Client: What is the target, and where is its site?

Consultant: It is autophagy-related protein 8, a ubiquitin-like eukaryotic protein. The site spans an exposed strand and neighbouring helices, with hydrophobic patches bordered by charged residues.

Client: Here is the target sequence: MRSQFKDDFSFEKRKTESQRIREKYPDRIPVICEKVDKSDIAAIDKKKYLVPSDLTVGQFVYVIRKRIKLSPEKAIFIFIDEILPPTAALMSTIYEEHKSEDGFLYITYSGENTFGTVFPF

And the starting antibody Fv: VH: EVQLVQSGAEVKKPGASVKVSCKASGYTFTSYYMHWVRQAPGQGLEWIGYINPRSGSTTYRRKFQGRVTMTADTSTSTVYMELSSLRSEDTAVYYCARSIGYYAPLILAYWGQGTLVTVSS VL: DVQVTQSPSSLSASVGDRVTITCRSSQSDEWQIKLDAVSWYLHKPGKAPQLLIYETSNRASGVPDRFSGSGSGTDFTLTISSLQPEDFATYYCQQMEISSTTFGQGTKVEIK

The predicted pose of the binder on its target:
Amino acid sequence: MRSQFKDDFSFEKRKTESQRIREKYPDRIPVICEKVDKSDIAAIDKKKYLVPSDLTVGQFVYVIRKRIKLSPEKAIFIFIDEILPPTAALMSTIYEEHKSEDGFLYITYSGENTFGTVFPF
Amino acid sequence: EVQLVQSGAEVKKPGASVKVSCKASGYTFTSYYMHWVRQAPGQGLEWIGYINPRSGSTTYRRKFQGRVTMTADTSTSTVYMELSSLRSEDTAVYYCARSIGYYAPLILAYWGQGTLVTVSS
Amino acid sequence: DVQVTQSPSSLSASVGDRVTITCRSSQSDEWQIKLDAVSWYLHKPGKAPQLLIYETSNRASGVPDRFSGSGSGTDFTLTISSLQPEDFATYYCQQMEISSTTFGQGTKVEIK
């Protein structure tokens, strides 16, 4: 998926920022969270998240739902490398497996399941 | 019925430690986060931190980092909070509180009766 | 860390009055992630705190409909539409972040 954050900032600037944050907060995970371009779901106004290593994917989804004020009846899907991660997976495990070369973990969200059939959060 | 029953009042000298217990019943102990919140005389509520009883993972407010330790005993459905290097300003009523749900770990739906800890010389 | 300020710190009111309490939260740096929601608690001396409103506007189980919450962004409101004798207490708002939370300093509602 295309990342607006990667379009807006050079690789070297992104790498420098992730290194600085990891040095300041070594027990935290730097996440970039963006809406899938074509989804009707509300766009998030803040892309940068500093996430505790022991937070689960499901708990992070709750953060996103509250940040965009998503109605409880509306579905949300979270994607990492175009894969829907398990709700019980730790964000630290996801980070080690899927972090970008720039040191950020990139997450996209959508109101539609664009990559297969999985129950929404 | 959810119940949180705390240990009795404690009187301690400065420099000592105190360990307060919170015994849970009426629900699946490992499915919900347990928090500790205190109120010093004449002051408001102050959040200390939480423990995930399933994993033992903890998060503490920065001012308590290094002085507080939370543990959980799943065989007795009991959470403990130990506060070390006590000072007079640690005199407070200490509450345990259970989260409303797994995905909303910061909403404190059920509270223990409180434990008065008095630190005096 | 997020700073949370309630207004007023105390008020005097009569039974039947409409009472409004506000909660304002600040963002102190770009990596501090506050949720766009607060919860409200009632606390009486000698009793445990009681959850009233969660996620800005949802009443907790057993909470009368005279309690309502609203707001977004940095400003949130708890309203008691017709104050009852059992409502004289201290009220706290709770701002949530990803893995931590901060209570406001409290608003004491006293009988006039």

Consultant: All structures and outcomes here are model predictions, untested by experiment. Numbering is sequential along each chain, and antibody residues are marked heavy or light.

Client: What comes of heavy tyrosine 102 to valine, with light isoleucine 33 to proline, lysine 34 to arginine and serine 99 to methionine?

Consultant: Predicted affinity increases greatly, and this candidate becomes the parent sequence. Light Pro33 rests against target Lys46, Tyr49 and Arg67, where isoleucine only grazed Leu50. Backbone hydrogen bonds appear from light Arg34, light Trp31 and heavy Val102 to target Arg67, Leu50 and Gln59, respectively. Light Met99 trades a hydrogen bond to target Arg28 for contact with Leu55. A better-seated light CDR1 may explain the gain, but no mutation is isolated.

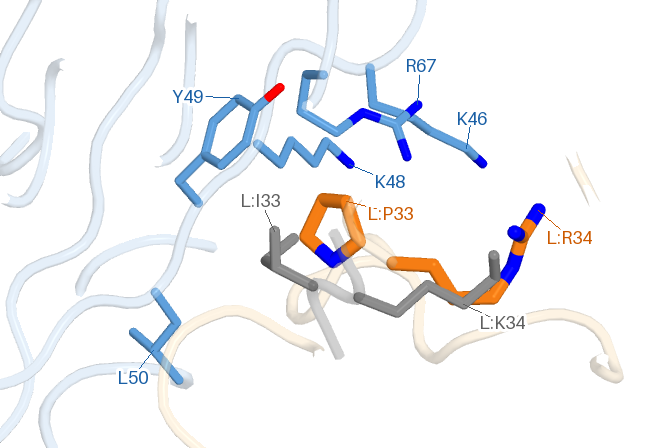
Light isoleucine 33 to proline and lysine 34 to arginine near target Tyr49 and Arg67, with old side chains gray, new ones orange and target residues blue. Only one of the repeated predictions is pictured each time, with dashes for its possible hydrogen bonds; the text counts only contacts that most of the models share.

Client: And light leucine 35 to aspartate with isoleucine 98 to valine?

Consultant: Predicted binding is reduced. Both positions lose contact with target Val63, suggesting a cost in hydrophobic packing, and light Glu55 loses its salt bridge to target Lys66.

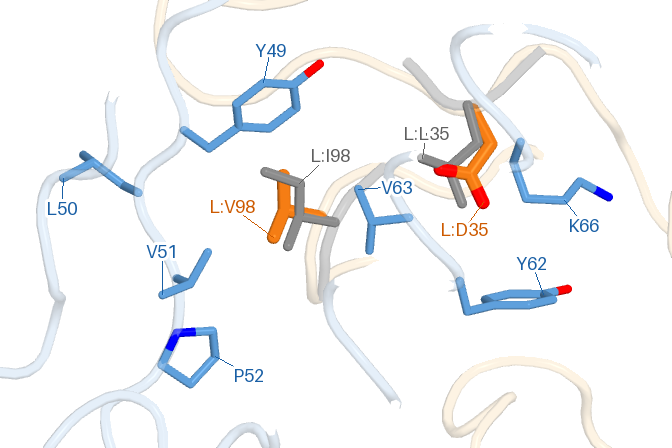
Light leucine 35 to aspartate and isoleucine 98 to valine near target Val63 and Lys66.

Client: Heavy tyrosine 50 to valine, with light glutamine 32 to tyrosine, leucine 35 to isoleucine and glutamate 55 to arginine?

Consultant: This candidate is far less likely to bind, by the model, and has no reliable placement. In the parent sequence, light Glu55 hydrogen-bonds to target Tyr62 and pairs with Lys66. Arginine could repel that lysine, though the other mutations may contribute.

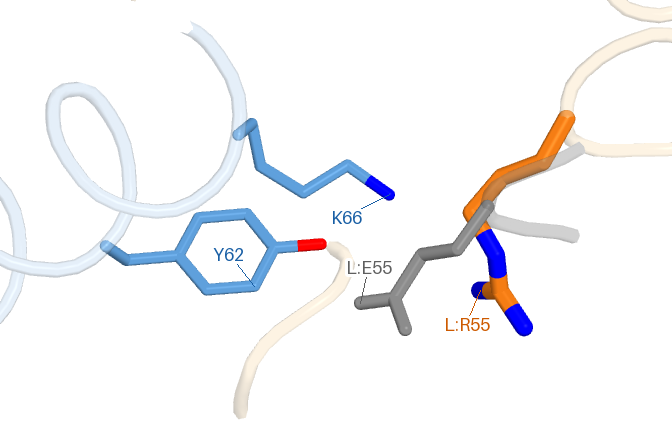
Light glutamate 55 to arginine near target Tyr62 and Lys66.

Client: What about light glutamate 55 to tyrosine alone?

Consultant: Predicted affinity decreases sharply, leaving the binding geometry uncertain. Tyrosine is bulkier and cannot form the salt bridge to target Lys66, so the carboxylate probably matters.

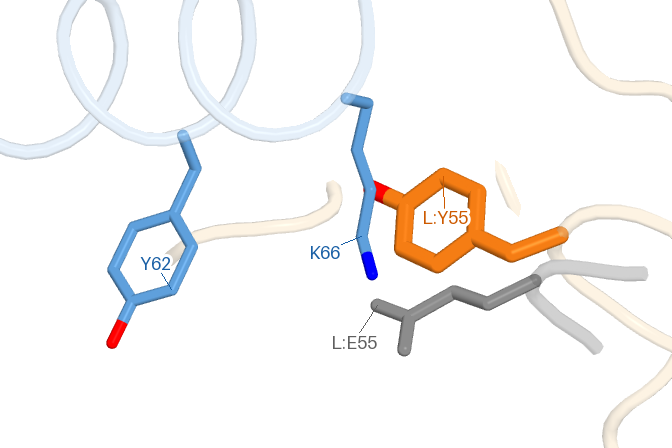
Light glutamate 55 to tyrosine beside target Tyr62 and Lys66.

Client: Light proline 33 to threonine?

Consultant: That is predicted to weaken binding. Threonine keeps target Tyr49 but loses Lys46 and Arg67, while light Trp31 and Gln32 lose hydrogen bonds to the target's Leu50 backbone. Proline's rigid ring plausibly holds the loop in register.

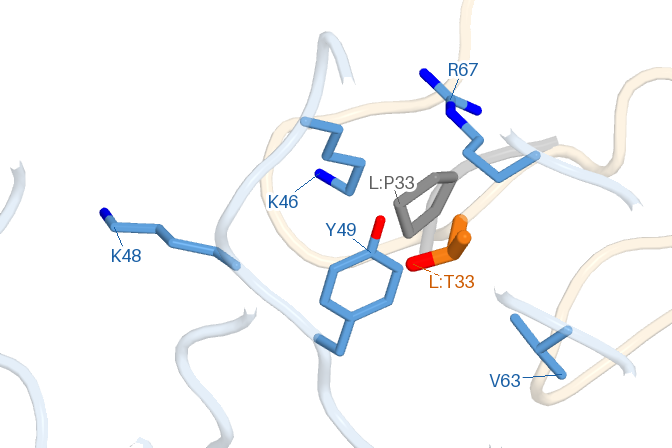
Light proline 33 to threonine near target Lys46, Tyr49 and Arg67.

Client: Light tryptophan 31 to asparagine with glutamate 55 to tryptophan?

Consultant: It is far inferior by the score, with no dependable complex. Light Trp31 ordinarily nestles among target Ile21, Pro30, Leu50 and Phe104 and hydrogen-bonds to Glu17. Asparagine seems too small and polar for that pocket, but losing light Glu55 could suffice.

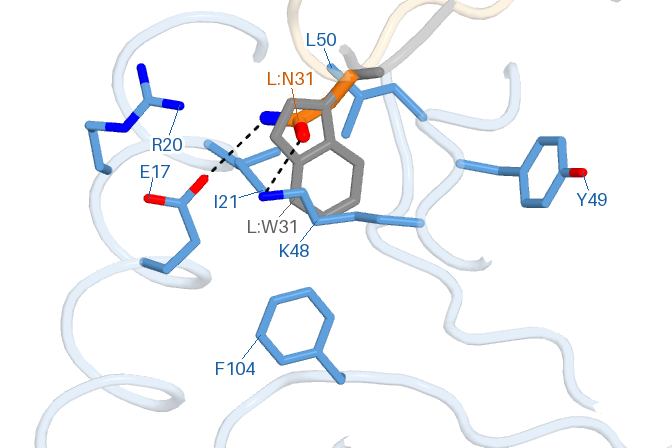
Light tryptophan 31 to asparagine near target Glu17, Ile21 and Phe104.

Client: How about light arginine 34 to isoleucine with alanine 37 to aspartate?

Consultant: Predicted binding is greatly reduced. Light Ile34 keeps the backbone bond to target Arg67, and light Asp37 adds a hydrogen bond to target Tyr62. However, neighbouring light residues lose packing and a backbone bond at target Lys66 and Arg67, which may outweigh the gains.

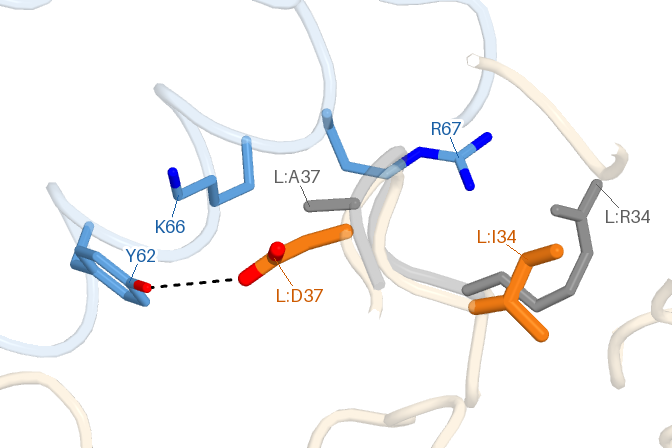
Light arginine 34 to isoleucine and alanine 37 to aspartate near target Tyr62, Lys66 and Arg67.

Client: Light aspartate 36 to asparagine with alanine 37 to valine?

Consultant: Predicted binding is improved, making this the parent sequence. Light Asn36 retains the backbone bond to target Lys66 and adds a hydrogen bond to Arg67's backbone. Light Val37 leans on target Lys66, which alanine hardly reached. Either the amide donor or the larger nonpolar side chain could be responsible.

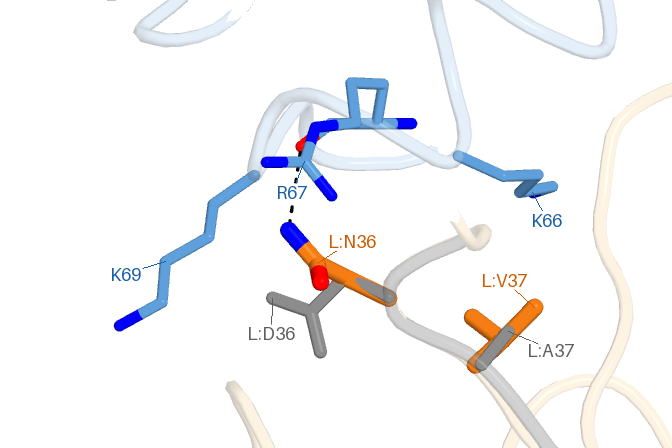
Light aspartate 36 to asparagine and alanine 37 to valine near target Lys66 and Arg67.

Client: Heavy valine 102 to histidine, with light arginine 34 to aspartate, valine 37 to tyrosine and isoleucine 98 to tyrosine?

Consultant: Predicted affinity decreases steeply, and no trustworthy arrangement emerges. Tyrosines might crowd target Lys66 and the Tyr49, Val51 and Val63 patch, where compact side chains sat, but the cause is unresolved.

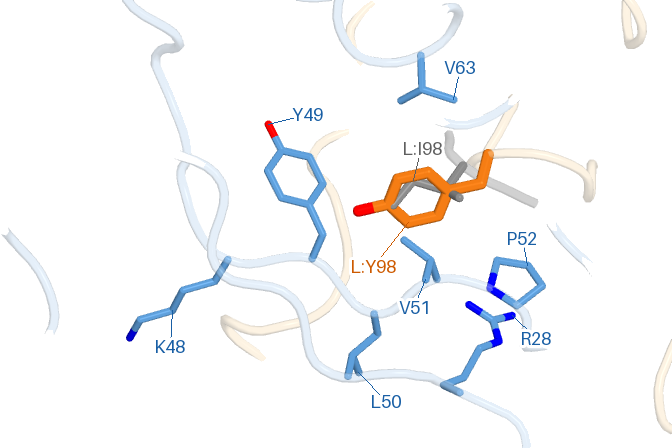
Light isoleucine 98 to tyrosine near target Tyr49, Val51 and Val63.

Client: Light glutamate 30 to aspartate, tryptophan 31 to tyrosine, proline 33 to glycine and arginine 34 to threonine?

Consultant: Together they are predicted to weaken binding greatly. Light Asp30 preserves the salt bridge to target Lys48. Light Tyr31 still bonds to target Glu17 but misses Pro30 and Phe104, and light Gly33 gives up proline's packing. An underfilled pocket and a looser loop are plausible causes.

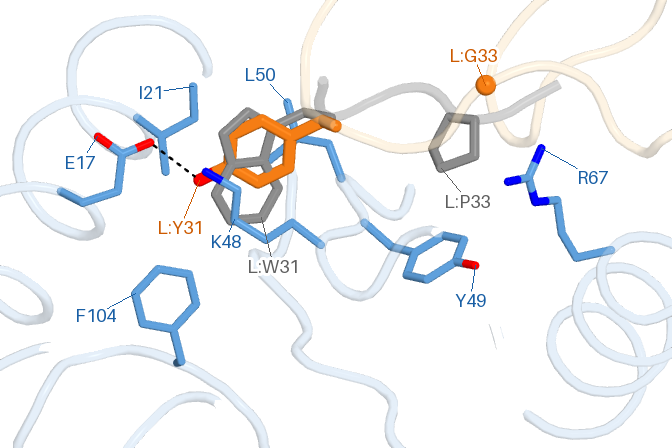
Light tryptophan 31 to tyrosine and proline 33 to glycine near target Glu17, Tyr49 and Phe104.

Client: Heavy asparagine 52 to glutamine and serine 57 to lysine, with light proline 33 to aspartate and asparagine 36 to glutamate?

Consultant: The candidate is much less likely to bind, by the model. Light Glu36 gains a salt bridge to target Arg67 but forfeits asparagine's backbone bonds. Light Asp33 makes no lasting contact, and heavy positions 52 and 55 lose hydrogen bonds to target Asp54. The new charge pair apparently cannot compensate.

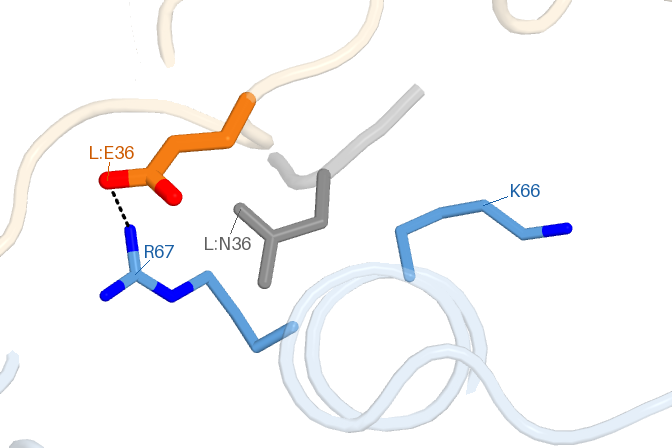
Light asparagine 36 to glutamate beside target Lys66 and Arg67.

Client: Heavy tyrosine 33 to phenylalanine and tyrosine 103 to aspartate, with light leucine 35 to lysine and methionine 99 to tryptophan?

Consultant: Predicted binding is severely reduced. Without a credible complex, explanations are tentative: light Lys35 could repel target Lys66, and light Trp99 could crowd target Pro52.

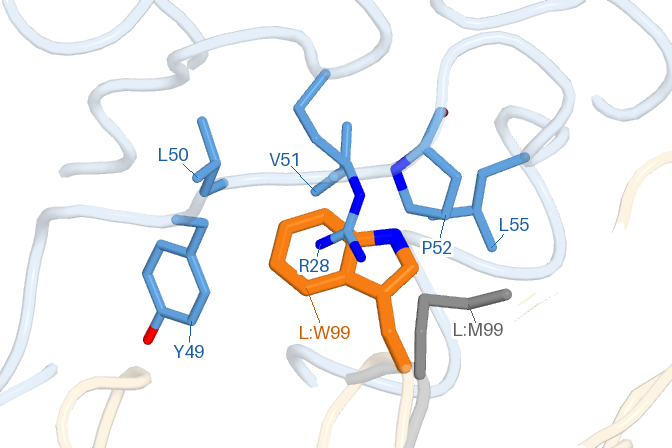
Light methionine 99 to tryptophan, overlaid on the parent sequence's pose, near target Pro52 and Leu55.

Client: Heavy tyrosine 50 to phenylalanine, serine 55 to arginine and tyrosine 103 to asparagine, with light leucine 35 to isoleucine?

Consultant: This is inferior by the score. Heavy Arg55 loses serine's hydrogen bond to target Asp54, although heavy Ser57 gains one, and heavy Asn103 loses contact with target Gln59. Light Ile35 adds target Val63, but its loop sheds hydrogen bonds to the target backbone. The cost may be shared.

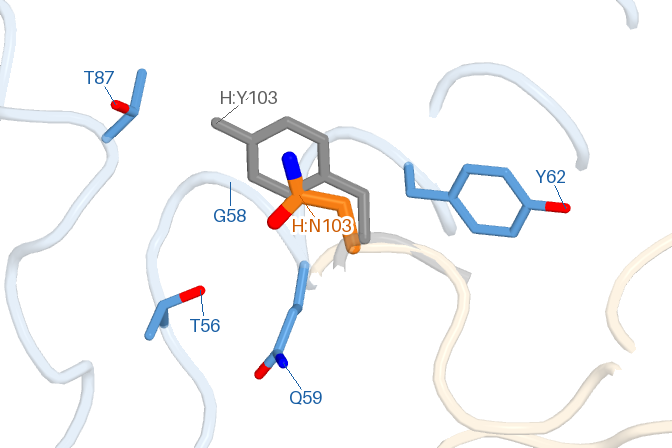
Heavy tyrosine 103 to asparagine near target Gly58 and Gln59.

Client: Heavy tyrosine 103 to histidine, with light tryptophan 31 to leucine, arginine 34 to aspartate and asparagine 36 to tryptophan?

Consultant: By the model, binding is far less likely, and the antibody's position is uncertain. Light Leu31 lacks tryptophan's broad ring and its donor for target Glu17, while light Trp36 removes the amide that reached target Arg67. Either could matter.

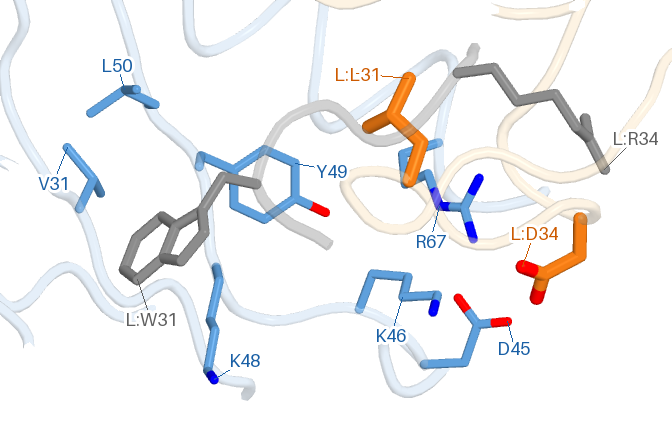
Light tryptophan 31 to leucine and arginine 34 to aspartate, overlaid on the parent sequence's pose, near target Leu50 and Arg67.

Client: Light tryptophan 31 to phenylalanine with methionine 96 to glutamine?

Consultant: Predicted affinity decreases greatly, with no convincing placement. Phenylalanine is aromatic but smaller, and cannot hydrogen-bond to target Glu17. Light Met96 has no consistent target contact, though replacing it could affect the loops indirectly.

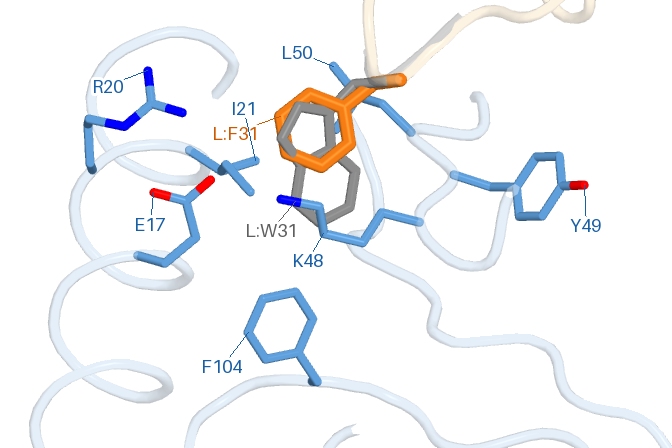
Light tryptophan 31 to phenylalanine near target Glu17, Leu50 and Phe104.

Client: Light methionine 99 to serine?

Consultant: This is predicted to strengthen binding, so the starting serine rejoins the parent sequence. Both residues touch target Pro52, and that contact does not explain the gain. Light Arg34 no longer sits close to target Arg67, possibly easing repulsion.

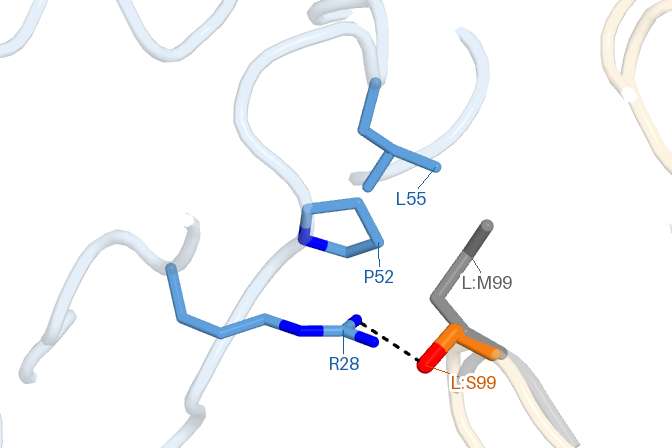
Light methionine 99 to serine near target Arg28, Pro52 and Leu55.

Client: Heavy tyrosine 103 to asparagine with light isoleucine 98 to phenylalanine?

Consultant: Predicted binding is much reduced. Light Phe98 reaches beyond target Val51 to residues including Tyr49, Phe60 and Val63, while heavy Asn103 loses target Gln59. The contacts do not readily explain so large a drop; the ring may fit with strain.

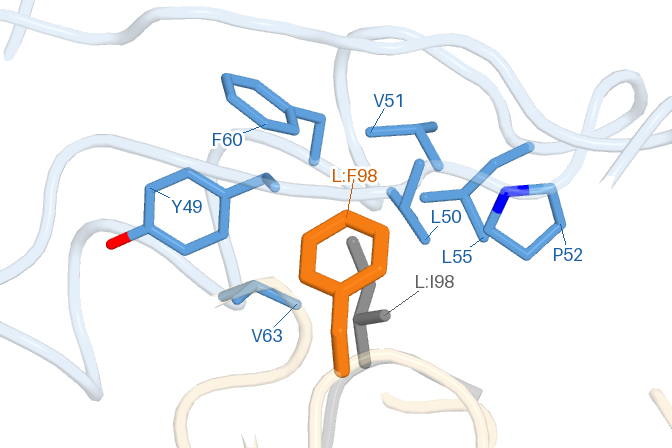
Light isoleucine 98 to phenylalanine near target Val51, Phe60 and Val63.

Client: Which candidate is best overall?

Consultant: The one carrying heavy Val102 with light Pro33, Arg34, Asn36 and Val37, and light Ser99 restored. It is far superior to the start by the score, with a confidently predicted interface. Its sequence is: VH: EVQLVQSGAEVKKPGASVKVSCKASGYTFTSYYMHWVRQAPGQGLEWIGYINPRSGSTTYRRKFQGRVTMTADTSTSTVYMELSSLRSEDTAVYYCARSIGVYAPLILAYWGQGTLVTVSS VL: DVQVTQSPSSLSASVGDRVTITCRSSQSDEWQPRLNVVSWYLHKPGKAPQLLIYETSNRASGVPDRFSGSGSGTDFTLTISSLQPEDFATYYCQQMEISSTTFGQGTKVEIK

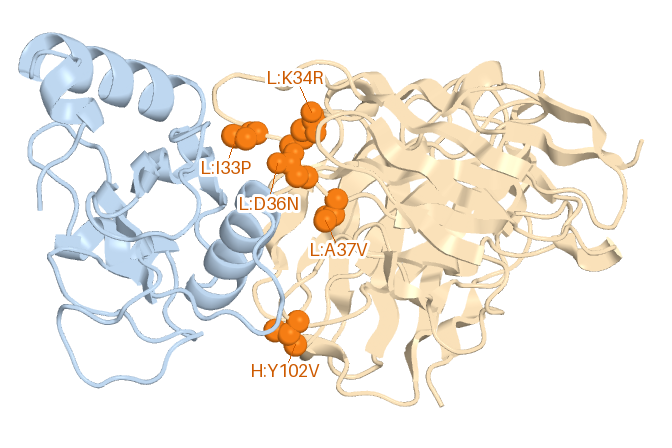
The whole final complex, with the target pale blue, the antibody pale orange and side chains differing from the start as orange spheres.

Client: So what does this target want from a binder?

Consultant: The predictions favor light Trp31 in the pocket by target Ile21 and Phe104, and acidic light Glu55 beside target Tyr62 and Lys66. They favor rigid light Pro33 in a loop that hydrogen-bonds to target Leu50, Lys66 and Arg67, together with the amide of light Asn36 and compact, nonpolar light Val37. Aliphatic light Leu35 and Ile98 are retained, and small light Ser99 is preferred to methionine. Short polar heavy residues at 52, 55 and 57 meet target Asp54, while heavy Val102 and Tyr103 engage target Gln59.

The predictions discourage replacing light Glu55 or Pro33. Shrinking light Trp31, charging light position 35 or putting aromatics at light 98 also looks unfavorable, though that evidence comes only from combined mutations. Extra contacts appear to be a poor trade when the loop loses its backbone hydrogen bonds.